# Mutating an antibody Fv against a lamin tail domain

The target is the LTD domain of human lamin tail domain-containing protein 1: EVGQFTSSSLGDVEIAEVNVKGLFVKLINSSLDKEMAIGDHILQQNVNGQTISLYRFLPNIVMQANSTVTVWAAASEAKHQPPSDFLWKEQDKFRASPDCITILCKPNGQAIAWYTPIH

The starting antibody Fv is: VH: EVQLVQSGAEVKKPGASVKVSCKASGYPFFIYVFHWVRQAPGQGLEWIGGIVPFNGKAYYRRKFQGRVTMTADTSTSTVYMELSSLRSEDTAVYYCARLTGLLVLGEEDYGYWGQGTLVTVSS VL: DVQVTQSPSSLSASVGDRVTITCRSSQSPFEVLGFKGLSWYLHKPGKAPQLLIYDASTRASGVPDRFSGSGSGTDFTLTISSLQPEDFATYYCLQDNGGLYTFGQGTKVEIK

Folding the sequences together gives this model.
């Protein structure tokens, strides 16, 4: 079943989409003039309170103002092209089902954006 | 600032039920698992179960299965634990908590405990 | 059910002593990408428990560096390198096994 989701954040960077086929997660920086350092940040998926996947950006990655970043799962066969497109070869597909929460965290683990099912 | 505030102490007779509440302040309530832990006099900490608010799914230690029900009210950011068929052995301080386990959201999102609720079961 | 046993159940020690507490379980904790579902808590009477160590060996913020965690598989250790007066408390390990959590029975550290 295809679920409906909502995106929330503490700042300008949001999770714009988790692809319904699990091929990617897309981040958006909605600031018109401020870049965002996302190096060492964590993209995490939880099902029923359990972490089922965890992706860590390499150090020194910066997300430009008014831009997107996509993390591609291995099944996508996308090309790794930083700074806009990162291929995560270790993850076949992201979980896109309505039992899954997707979260962007600072390096210290603080959640700053989340993509949650609507009930 | 995140706070977990529990309902007040209860005195119950054997065979009754008790429902303890835990109100969470702070956004985002949905993404956390809330756990219930108790400590009986002279005993260690005992995990009872946890609840996932966004879908209402709860997990219970086998010992409590059939006697415990955990629920969440997302409109009030409150989780509840109800324990039925009370016995004197259920006398304990009951805590709600956001525990650190496998979930890597960061220590700033965990390590919060309610103040505890004393439940006394006596004739 | 996973069984988690701490050793010792209690100990008496003096300020400045090195203290070692072990936590052994019937199953290893659940892991995702190297993150282990094993943590340590400190509990004093009249206060809520306090997180000391998570991911087996990572100190929580504000926890002094005299506390350290180690171990793998089914055996984990909390070490206090030089015991301080504020460290007299009961210590618990907590293991996550797929959303089911098990505390060790606790180790009470008392002043000699």
């Amino acid at each position: 079943e295809v679920g409906q989701f909502t995106s929330s954040s503490l700042g300008d960077v949001e999770i714009a989409e988790v692809n319904v086929k699990g091929l990617f997660v897309k981040l958006i920086n909605s600031s018109l003039d401020k870049e965002m350092a996302i190096g060492d940040h964590i993209l995490q998926q939880n099902v029923n309170g359990q972490t089922i996947s965890l992706y860590r950006f390499l150090p020194n990655i910066v997300m430009q103002a008014n831009s997107t970043v996509t993390v591609w799962a291995a099944a996508s066969e996308a090309k790794h092209q930083p700074p806009s497109d990162f291929l995560w070869k270790e993850q076949d597909k992201f979980r896109a089902s309505p039992d899954c929460i997707t979260i962007l965290c600072k390096p210290n683990g603080q959640a700053i954006a989340w993509y949650t099912p609507i009930h | 600032e995140v706070q977990l505030v529990q309902s007040g102490a209860e005195v119950k007779k054997p065979g009754a039920s008790v429902k303890v509440s835990c109100k969470a302040s702070g956004y985002p309530f949905f993404i956390y698992v809330f756990h219930w832990v108790r400590q009986a006099p002279g005993q260690g900490l005992e995990w009872i179960g946890g609840i996932v608010p966004f879908n209402g799914k709860a997990y219970y230690r086998r010992k409590f299965q059939g006697r415990v029900t955990m629920t969440a009210d997302t409109s009030t950011s409150t989780v509840y634990m109800e324990l039925s068929s009370l016995r004197s052995e259920d006398t304990a301080v009951y805590y709600c908590a956001r525990l650190t386990g496998l979930l890597v959201l960061g220590e700033e999102d965990y390590g919060y405990w309610g103040q505890g609720t004393l439940v006394t079961v006596s004739s | 059910d996973v069984q988690v046993t701490q050793s010792p159940s209690s100990l008496s020690a003096s300020v400045g002593d090195r203290v070692t507490i072990t936590c052994r379980s019937s199953q290893s904790p659940f892991e995702v990408l190297g993150f282990k579902g094993l943590s340590w808590y400190l509990h004093k009477p009249g206060k809520a428990p306090q997180l000391l160590i998570y991911d087996a060996s990572t100190r929580a913020s504000g926890v002094p560096d005299r506390f350290s965690g180690s171990g793998s598989g089914t055996d984990f250790t909390l070490t206090i390198s030089s015991l301080q007066p504020e460290d007299f408390a009961t210590y618990y390990c907590l293991q996550d096994n797929g959303g089911l959590y098990t505390f060790g029975q606790g180790t009470k550290v008392e002043i000699k």

The target site is built mostly from strands. It offers hydrophobic side chains at I101, I103, W114 and P117, a largely polar stretch from N46 to S53 that turns at N48 and G49 and leads into L54, and a loop from N108 to A111.

Binder residues carry the label VH or VL, and unlabelled residues belong to the target. Numbering is sequential along each chain. All structures and binding effects described here are computed, and none has been measured. Each design is compared with the parent sequence, the best design so far. The first parent is the starting Fv, which cannot be placed reliably on the target.

## Design 1: VH P28->T, VH V52->I, VL F30->T

These three mutations give a poorer predicted binder. Two ring side chains become small and polar, and a CDR-H2 valine gains a carbon, but the pose is too uncertain to explain the result.

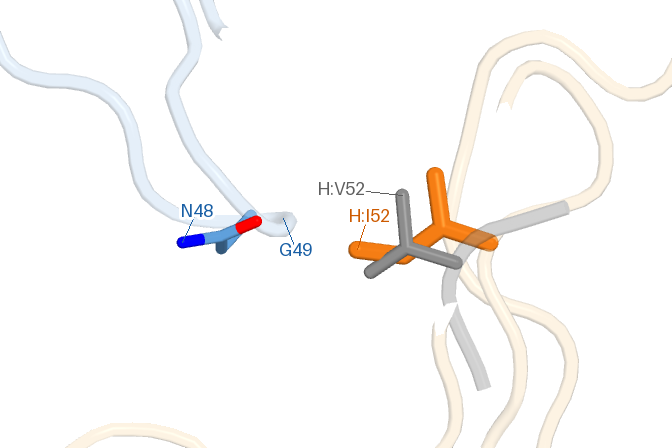
VH V52->I near target N48 and G49, with the old side chain gray, the new one orange and target residues blue. Here and below, any dashes link polar atoms that lie close in one sampled model; a bond that most other predictions lack is treated as absent in the text.

## Design 2: VH K57->S, VL G98->Q

This pair is expected to reduce affinity. CDR-H2 loses a positive charge and CDR-L3 a flexible glycine, again with no dependable contacts to compare.

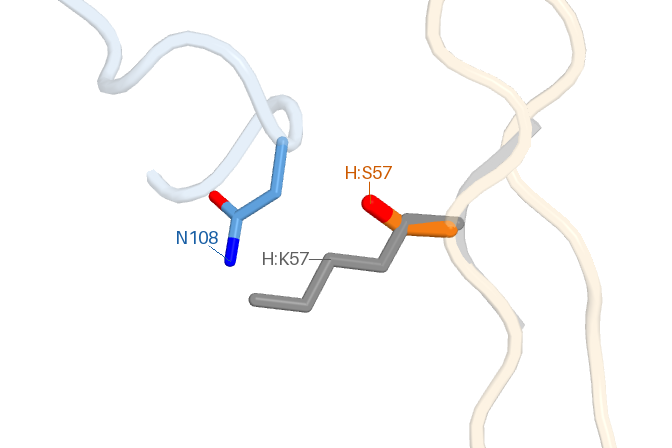
VH K57->S and target N108, with the old binder laid onto the new pose.

## Design 3: VH N55->Q, VH L102->T, VL L33->V

Lengthening an amide and replacing two leucines with smaller, beta-branched residues lowers predicted affinity. The binding mode remains unresolved, and so does the cause.

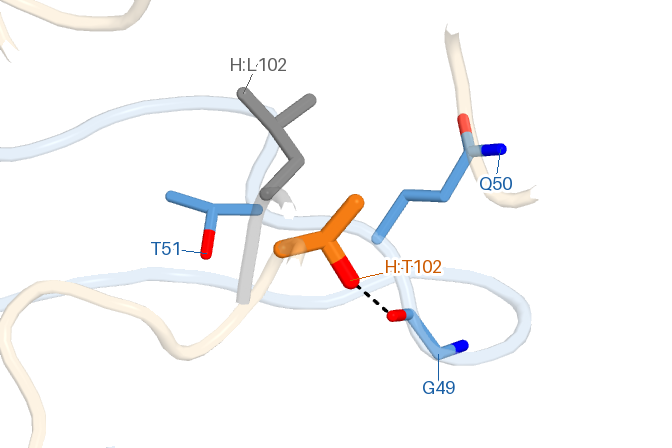
VH L102->T near target G49, Q50 and T51.

## Design 4: VH V104->Q, VH G106->S

These polar substitutions in CDR-H3 leave predicted affinity about the same. No reliable pose emerges, and the parent sequence stays.

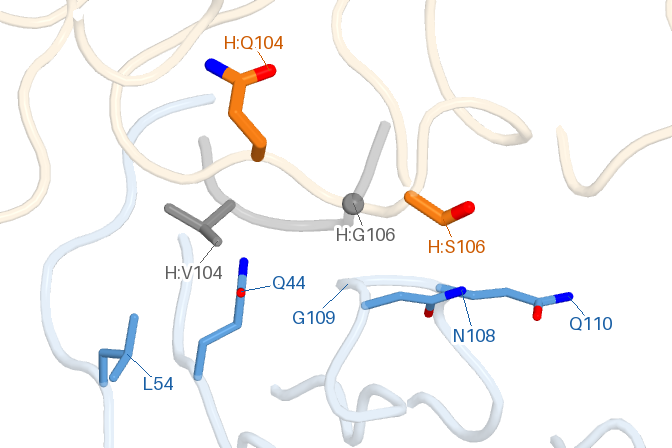
VH V104->Q and VH G106->S with target Q44, L54 and N108 to Q110.

## Design 5: VH F54->H, VH L105->A, VH G106->E

The combination is a poorer predicted binder. It removes hydrophobic surface and adds a negative charge, but without a trustworthy pose neither change can be blamed.

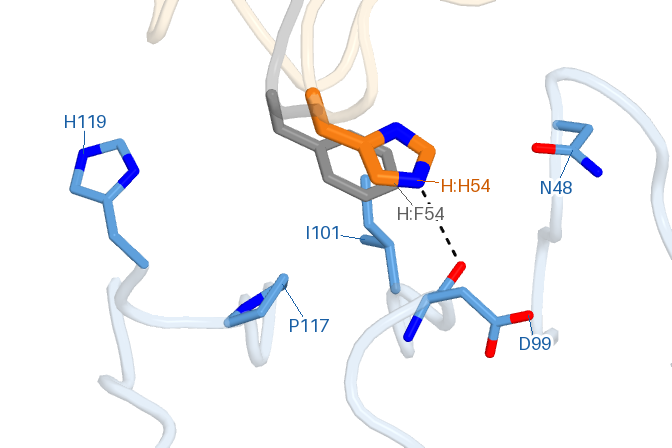
VH F54->H among target N48, D99, I101, P117 and H119.

## Design 6: VH F54->S, VL L33->Y

This pair is expected to enhance affinity, and both mutations enter the parent sequence. The Fv now has a credible pose. In CDR-H2, VH S54 rests against I101 while its backbone hydrogen-bonds to H119. In CDR-L1, VL Y33 lies across T51, S53 and L54 and hydrogen-bonds to the L54 backbone.

A ring tipped with a hydroxyl plausibly suits that partly polar strand, although either mutation could be responsible for the gain.

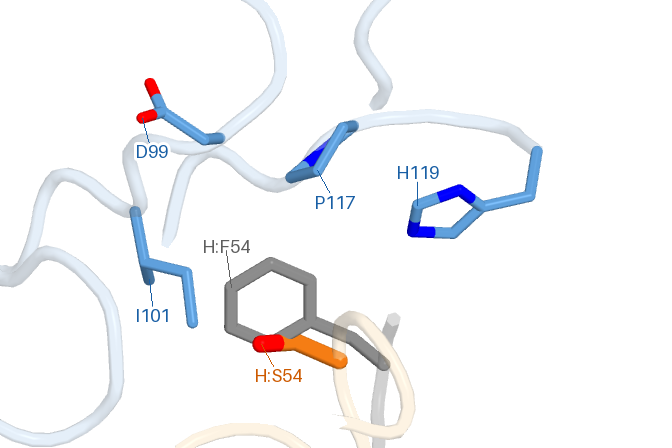
VH F54->S near target D99, I101, P117 and H119.

## Design 7: VH P28->T, VH E107->Y, VL Y33->L

The result is a far poorer predicted binder. In the parent sequence, VH P28 sits against W114, VH E107 grazes N108 and VL Y33 covers T51, S53 and L54. After mutation the pose is no longer reliable. Proline stacks well on aromatic rings, so its loss may matter, but it is not tested alone.

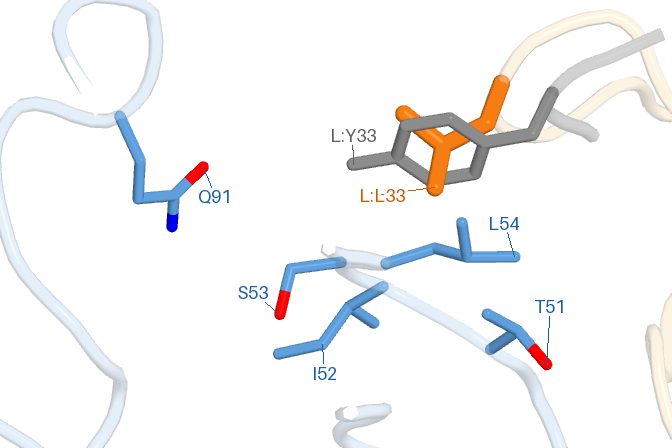
VL Y33->L with target T51 to L54 and Q91.

## Design 8: VH V104->P, VL Y33->L

These mutations are expected to reduce affinity slightly. VH P104 keeps the valine's contacts with T51 and L54 and adds Q44, but the backbone hydrogen bond to T51 disappears, consistent with proline's lack of an amide hydrogen. VL L33 retains S53 and L54 while losing T51 and the tyrosine's hydrogen bond.

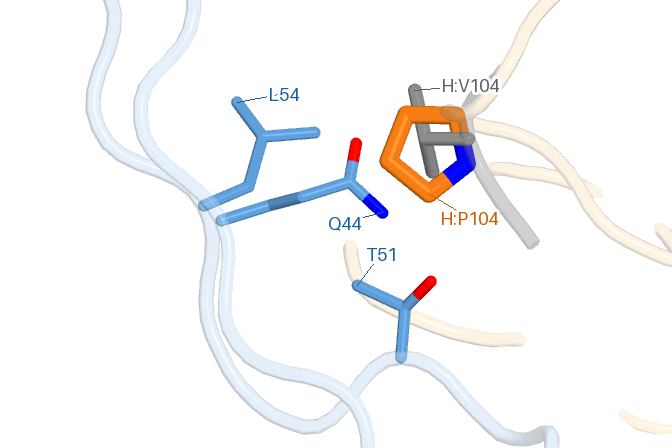
VH V104->P near target Q44, T51 and L54.

## Design 9: VH P53->V, VH S54->F, VL Y33->L

Restoring two starting residues while replacing the proline gives a poorer predicted binder. Neither residue at VH 53 makes a steady contact. VH F54 adds packing against D99 and P117, whereas VL L33 again gives up T51 and the hydrogen bond to L54. A larger footprint at one position does not guarantee a better design.

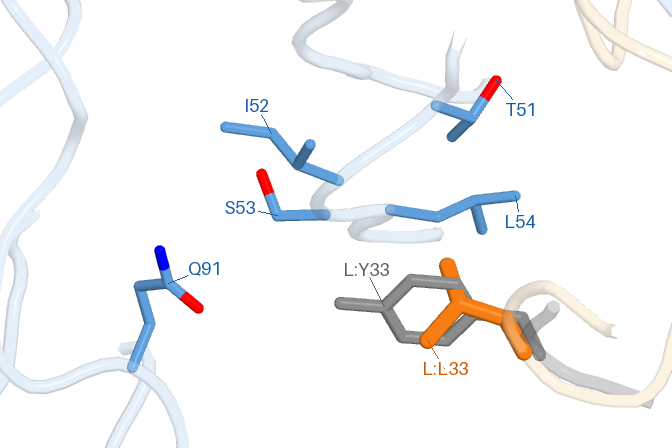
VL Y33->L beside target T51 to L54 and Q91.

## Design 10: VH G106->K, VL G98->L

Replacing both glycines is expected to reduce affinity greatly. Each forms a hydrogen bond through its backbone in the parent sequence, VH G106 to the G109 backbone and VL G98 to Q50. The mutant cannot be placed with confidence, perhaps because large side chains crowd the interface or reshape the loops.

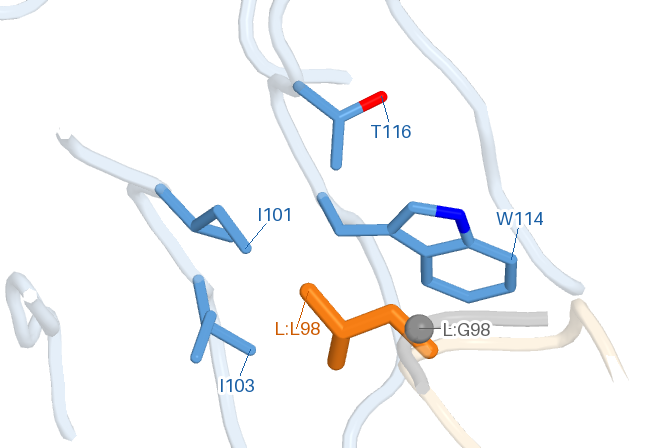
VL G98->L with target I101, I103, W114 and T116, the old binder laid onto the new pose.

## Design 11: VH F30->I, VH L103->V, VL Y33->L

Predicted affinity is essentially unchanged by these three smaller residues, and none is kept. VH I30 only brushes I101, W114 and T116, where phenylalanine packed against T116. VH V103 keeps G49 and trades N46 for Q50. VL L33 loses the hydrogen bond and lies along T51 to S53, while VL F35 takes up L54, which may compensate.

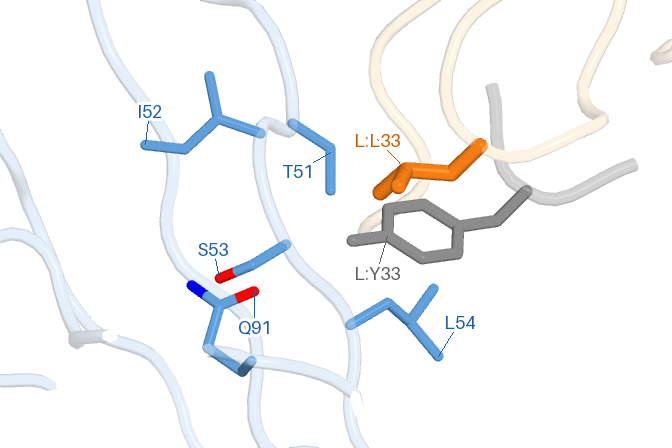
VL Y33->L alongside target T51 to L54 and Q91.

## Design 12: VH S54->Y, VH G106->S, VL Y33->I

This design is a poorer predicted binder. VH Y54 adds contact with P117 and a hydrogen bond to the D99 backbone. VH S106 still bonds to G109, though no longer backbone to backbone, and VL I33 loses T51 and the bond to L54. The whole pose shifts, so the loss cannot be assigned to one position.

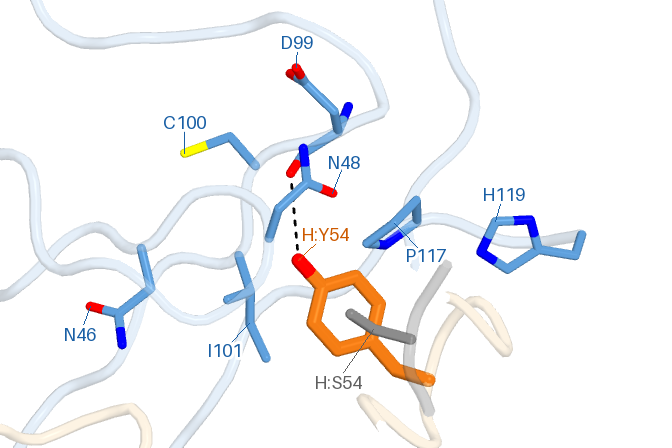
VH S54->Y among target residues including N48, D99, I101 and P117.

## Design 13: VH Y59->Q, VH L105->I, VH G106->Q

Together these mutations are expected to reduce affinity. VH Q59 loses the tyrosine's hydrogen bond to the N48 backbone, and VH 105 stays marginal. VH Q106 exchanges the backbone pairing with G109 for bonds to the backbones of P107 and N108. As the pose shifts, VH N55 also loses its bond to N48, suggesting a weaker hold on that turn.

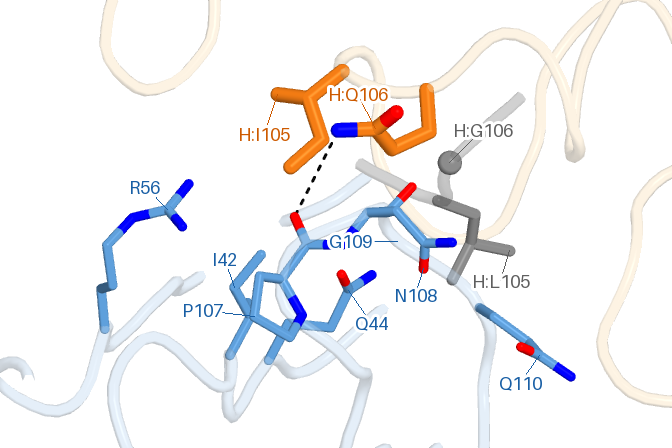
VH G106->Q and VH L105->I with target I42, Q44, R56 and P107 to Q110.

## Design 14: VH F30->L, VL G98->L

Predicted affinity falls with these two leucines. VH L30 no longer touches T116. VL L98 loses the glycine's bond to Q50 and instead meets I103 and W114, bonding to the latter through its backbone. These contacts belong to a different pose, which hints that the parent arrangement accommodates leucine poorly here.

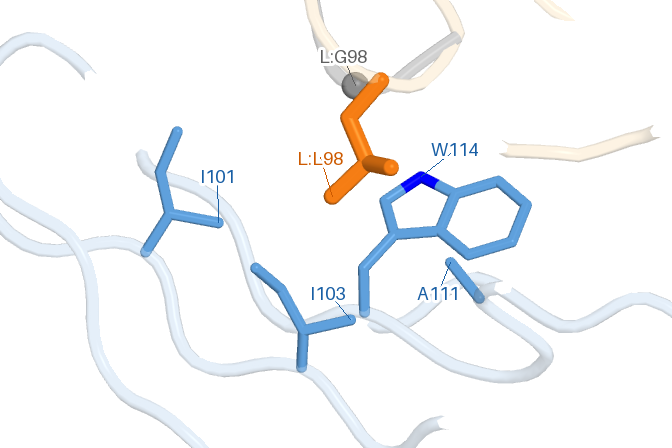
VL G98->L with target I101, I103, A111 and W114, the old binder laid onto the new pose.

## Design 15: VH S54->Y, VL F30->Y, VL V32->T

This set gives a slightly better predicted binder and becomes the parent sequence. VH Y54 gives up the backbone bond to H119, but packs against I101 and P117 and hydrogen-bonds to the backbones of N48 and D99. VL Y30 firms up a glancing contact with Q50, while VL T32 loosens against T51.

The same VH tyrosine appears in design 12, so its value has to be judged with the accompanying mutations.

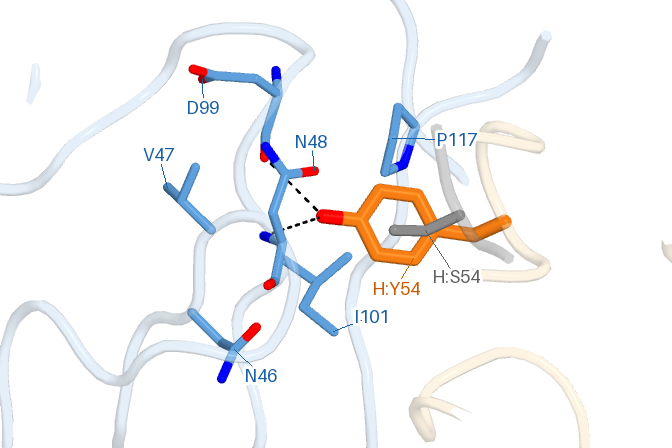
VH S54->Y with target N46 to N48, D99, I101 and P117.

## Design 16: VH F30->I, VH L105->G, VL Y33->L

These mutations are expected to enhance affinity, and all three are carried forward. VH I30 merely skims W114 and T116, VH G105 loses a faint contact with G109, and VL L33 keeps only S53. Although VH V33 regains contact with G49, the contacts do not readily explain the gain.

Design 11 shares two of these mutations and is neutral. That points tentatively to VH G105, which may relax CDR-H3, but the parent sequences differ too.

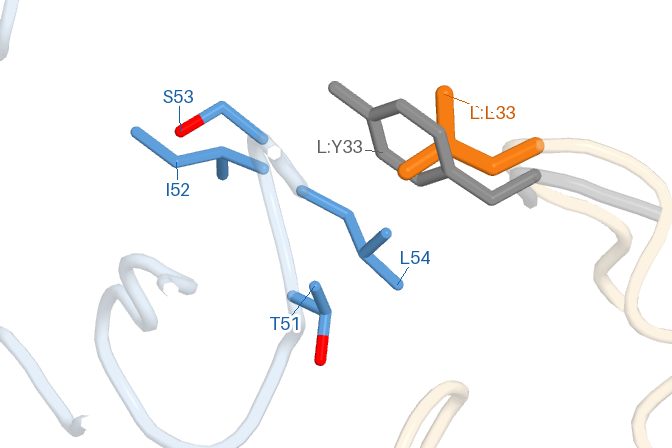
VL Y33->L near target T51 to L54.

## Design 17: VH L102->V, VH E108->S, VL G98->N

Predicted affinity holds about level, so the parent sequence is retained. Unlike the leucine, VH V102 touches Q50 and makes a backbone hydrogen bond to T51, with no evident net benefit. VH 108 and VL 98 make only glancing contacts before and after.

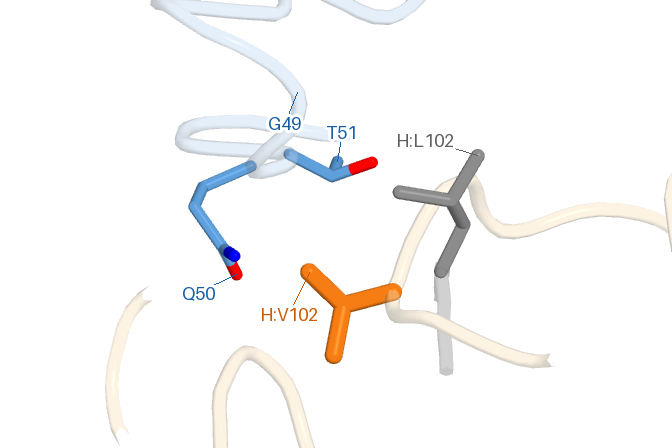
VH L102->V near target G49, Q50 and T51.

## Design 18: VH G101->A, VH V104->I, VL K36->N

This design is a comparable predicted binder and is not adopted. VH I104 packs against T51 and L54, where valine only grazed T51. Neither VH 101 nor VL 36 engages the target steadily in either form.

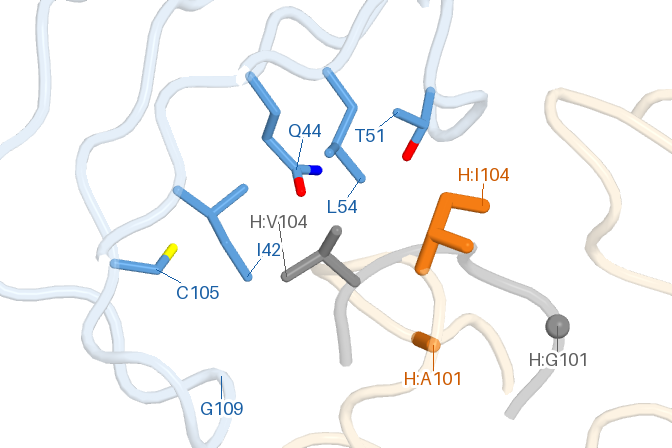
VH V104->I and VH G101->A with target residues including Q44, T51 and L54.

## Design 19: VH Y54->L, VL G98->Q

The pair is expected to reduce affinity. VH L54 keeps I101 and P117 and reaches H119, but loses the hydrogen bonds to N48 and D99. VL Q98, like the glycine, only brushes Q50. The missing hydroxyl is a plausible cause, though VH I31 also loses I101, VL Y30 loses Q50, and the glutamine may contribute.

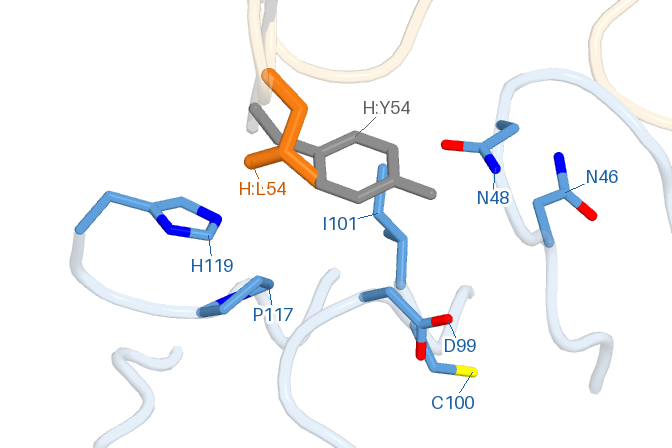
VH Y54->L among target residues including N48, D99, I101, P117 and H119.

## The resulting Fv

Design 16 is the best overall: VH: EVQLVQSGAEVKKPGASVKVSCKASGYPFIIYVFHWVRQAPGQGLEWIGGIVPYNGKAYYRRKFQGRVTMTADTSTSTVYMELSSLRSEDTAVYYCARLTGLLVGGEEDYGYWGQGTLVTVSS VL: DVQVTQSPSSLSASVGDRVTITCRSSQSPYETLGFKGLSWYLHKPGKAPQLLIYDASTRASGVPDRFSGSGSGTDFTLTISSLQPEDFATYYCLQDNGGLYTFGQGTKVEIK

It differs from the start by VH F30->I, VH F54->Y, VH L105->G, VL F30->Y and VL V32->T, with VL 33 back at leucine. It is a far better predicted binder than the starting Fv, and its modelled interface is moderately confident.

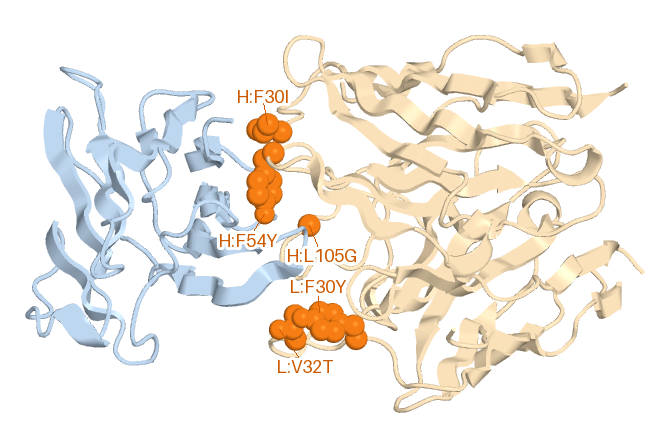
The final complex, with the target pale blue, the binder pale orange and side chains that differ from the start as orange spheres.

## What this target wants from a binder

The predictions favor nonpolar CDR-H1 side chains over the hydrophobic patch, with VH P28 on W114 and VH I31 on I101, I103 and W114, flanked by VH Y27 on Q110. At VH 54 they favor, in this background, a tyrosine that both packs against I101 and P117 and hydrogen-bonds to the N48 and D99 backbones.

The target's turn is held by a mixture of packing and polar groups: VH V52 and VH K57 lie against N48, VH N55 hydrogen-bonds to it, and VH V33 covers G49. CDR-L1 supplies aromatic VL Y30 at Q50 and VL L33 at S53, where leucine can suffice.

The predictions argue against long side chains at VH 106, leucine or glutamine at VL 98, and threonine at VH 28, since every design carrying one fares worse. Extra CDR-H3 packing around Q50 and T51 brings no clear gain. Because all mutations are tested in groups, these preferences remain inferences about the individual positions.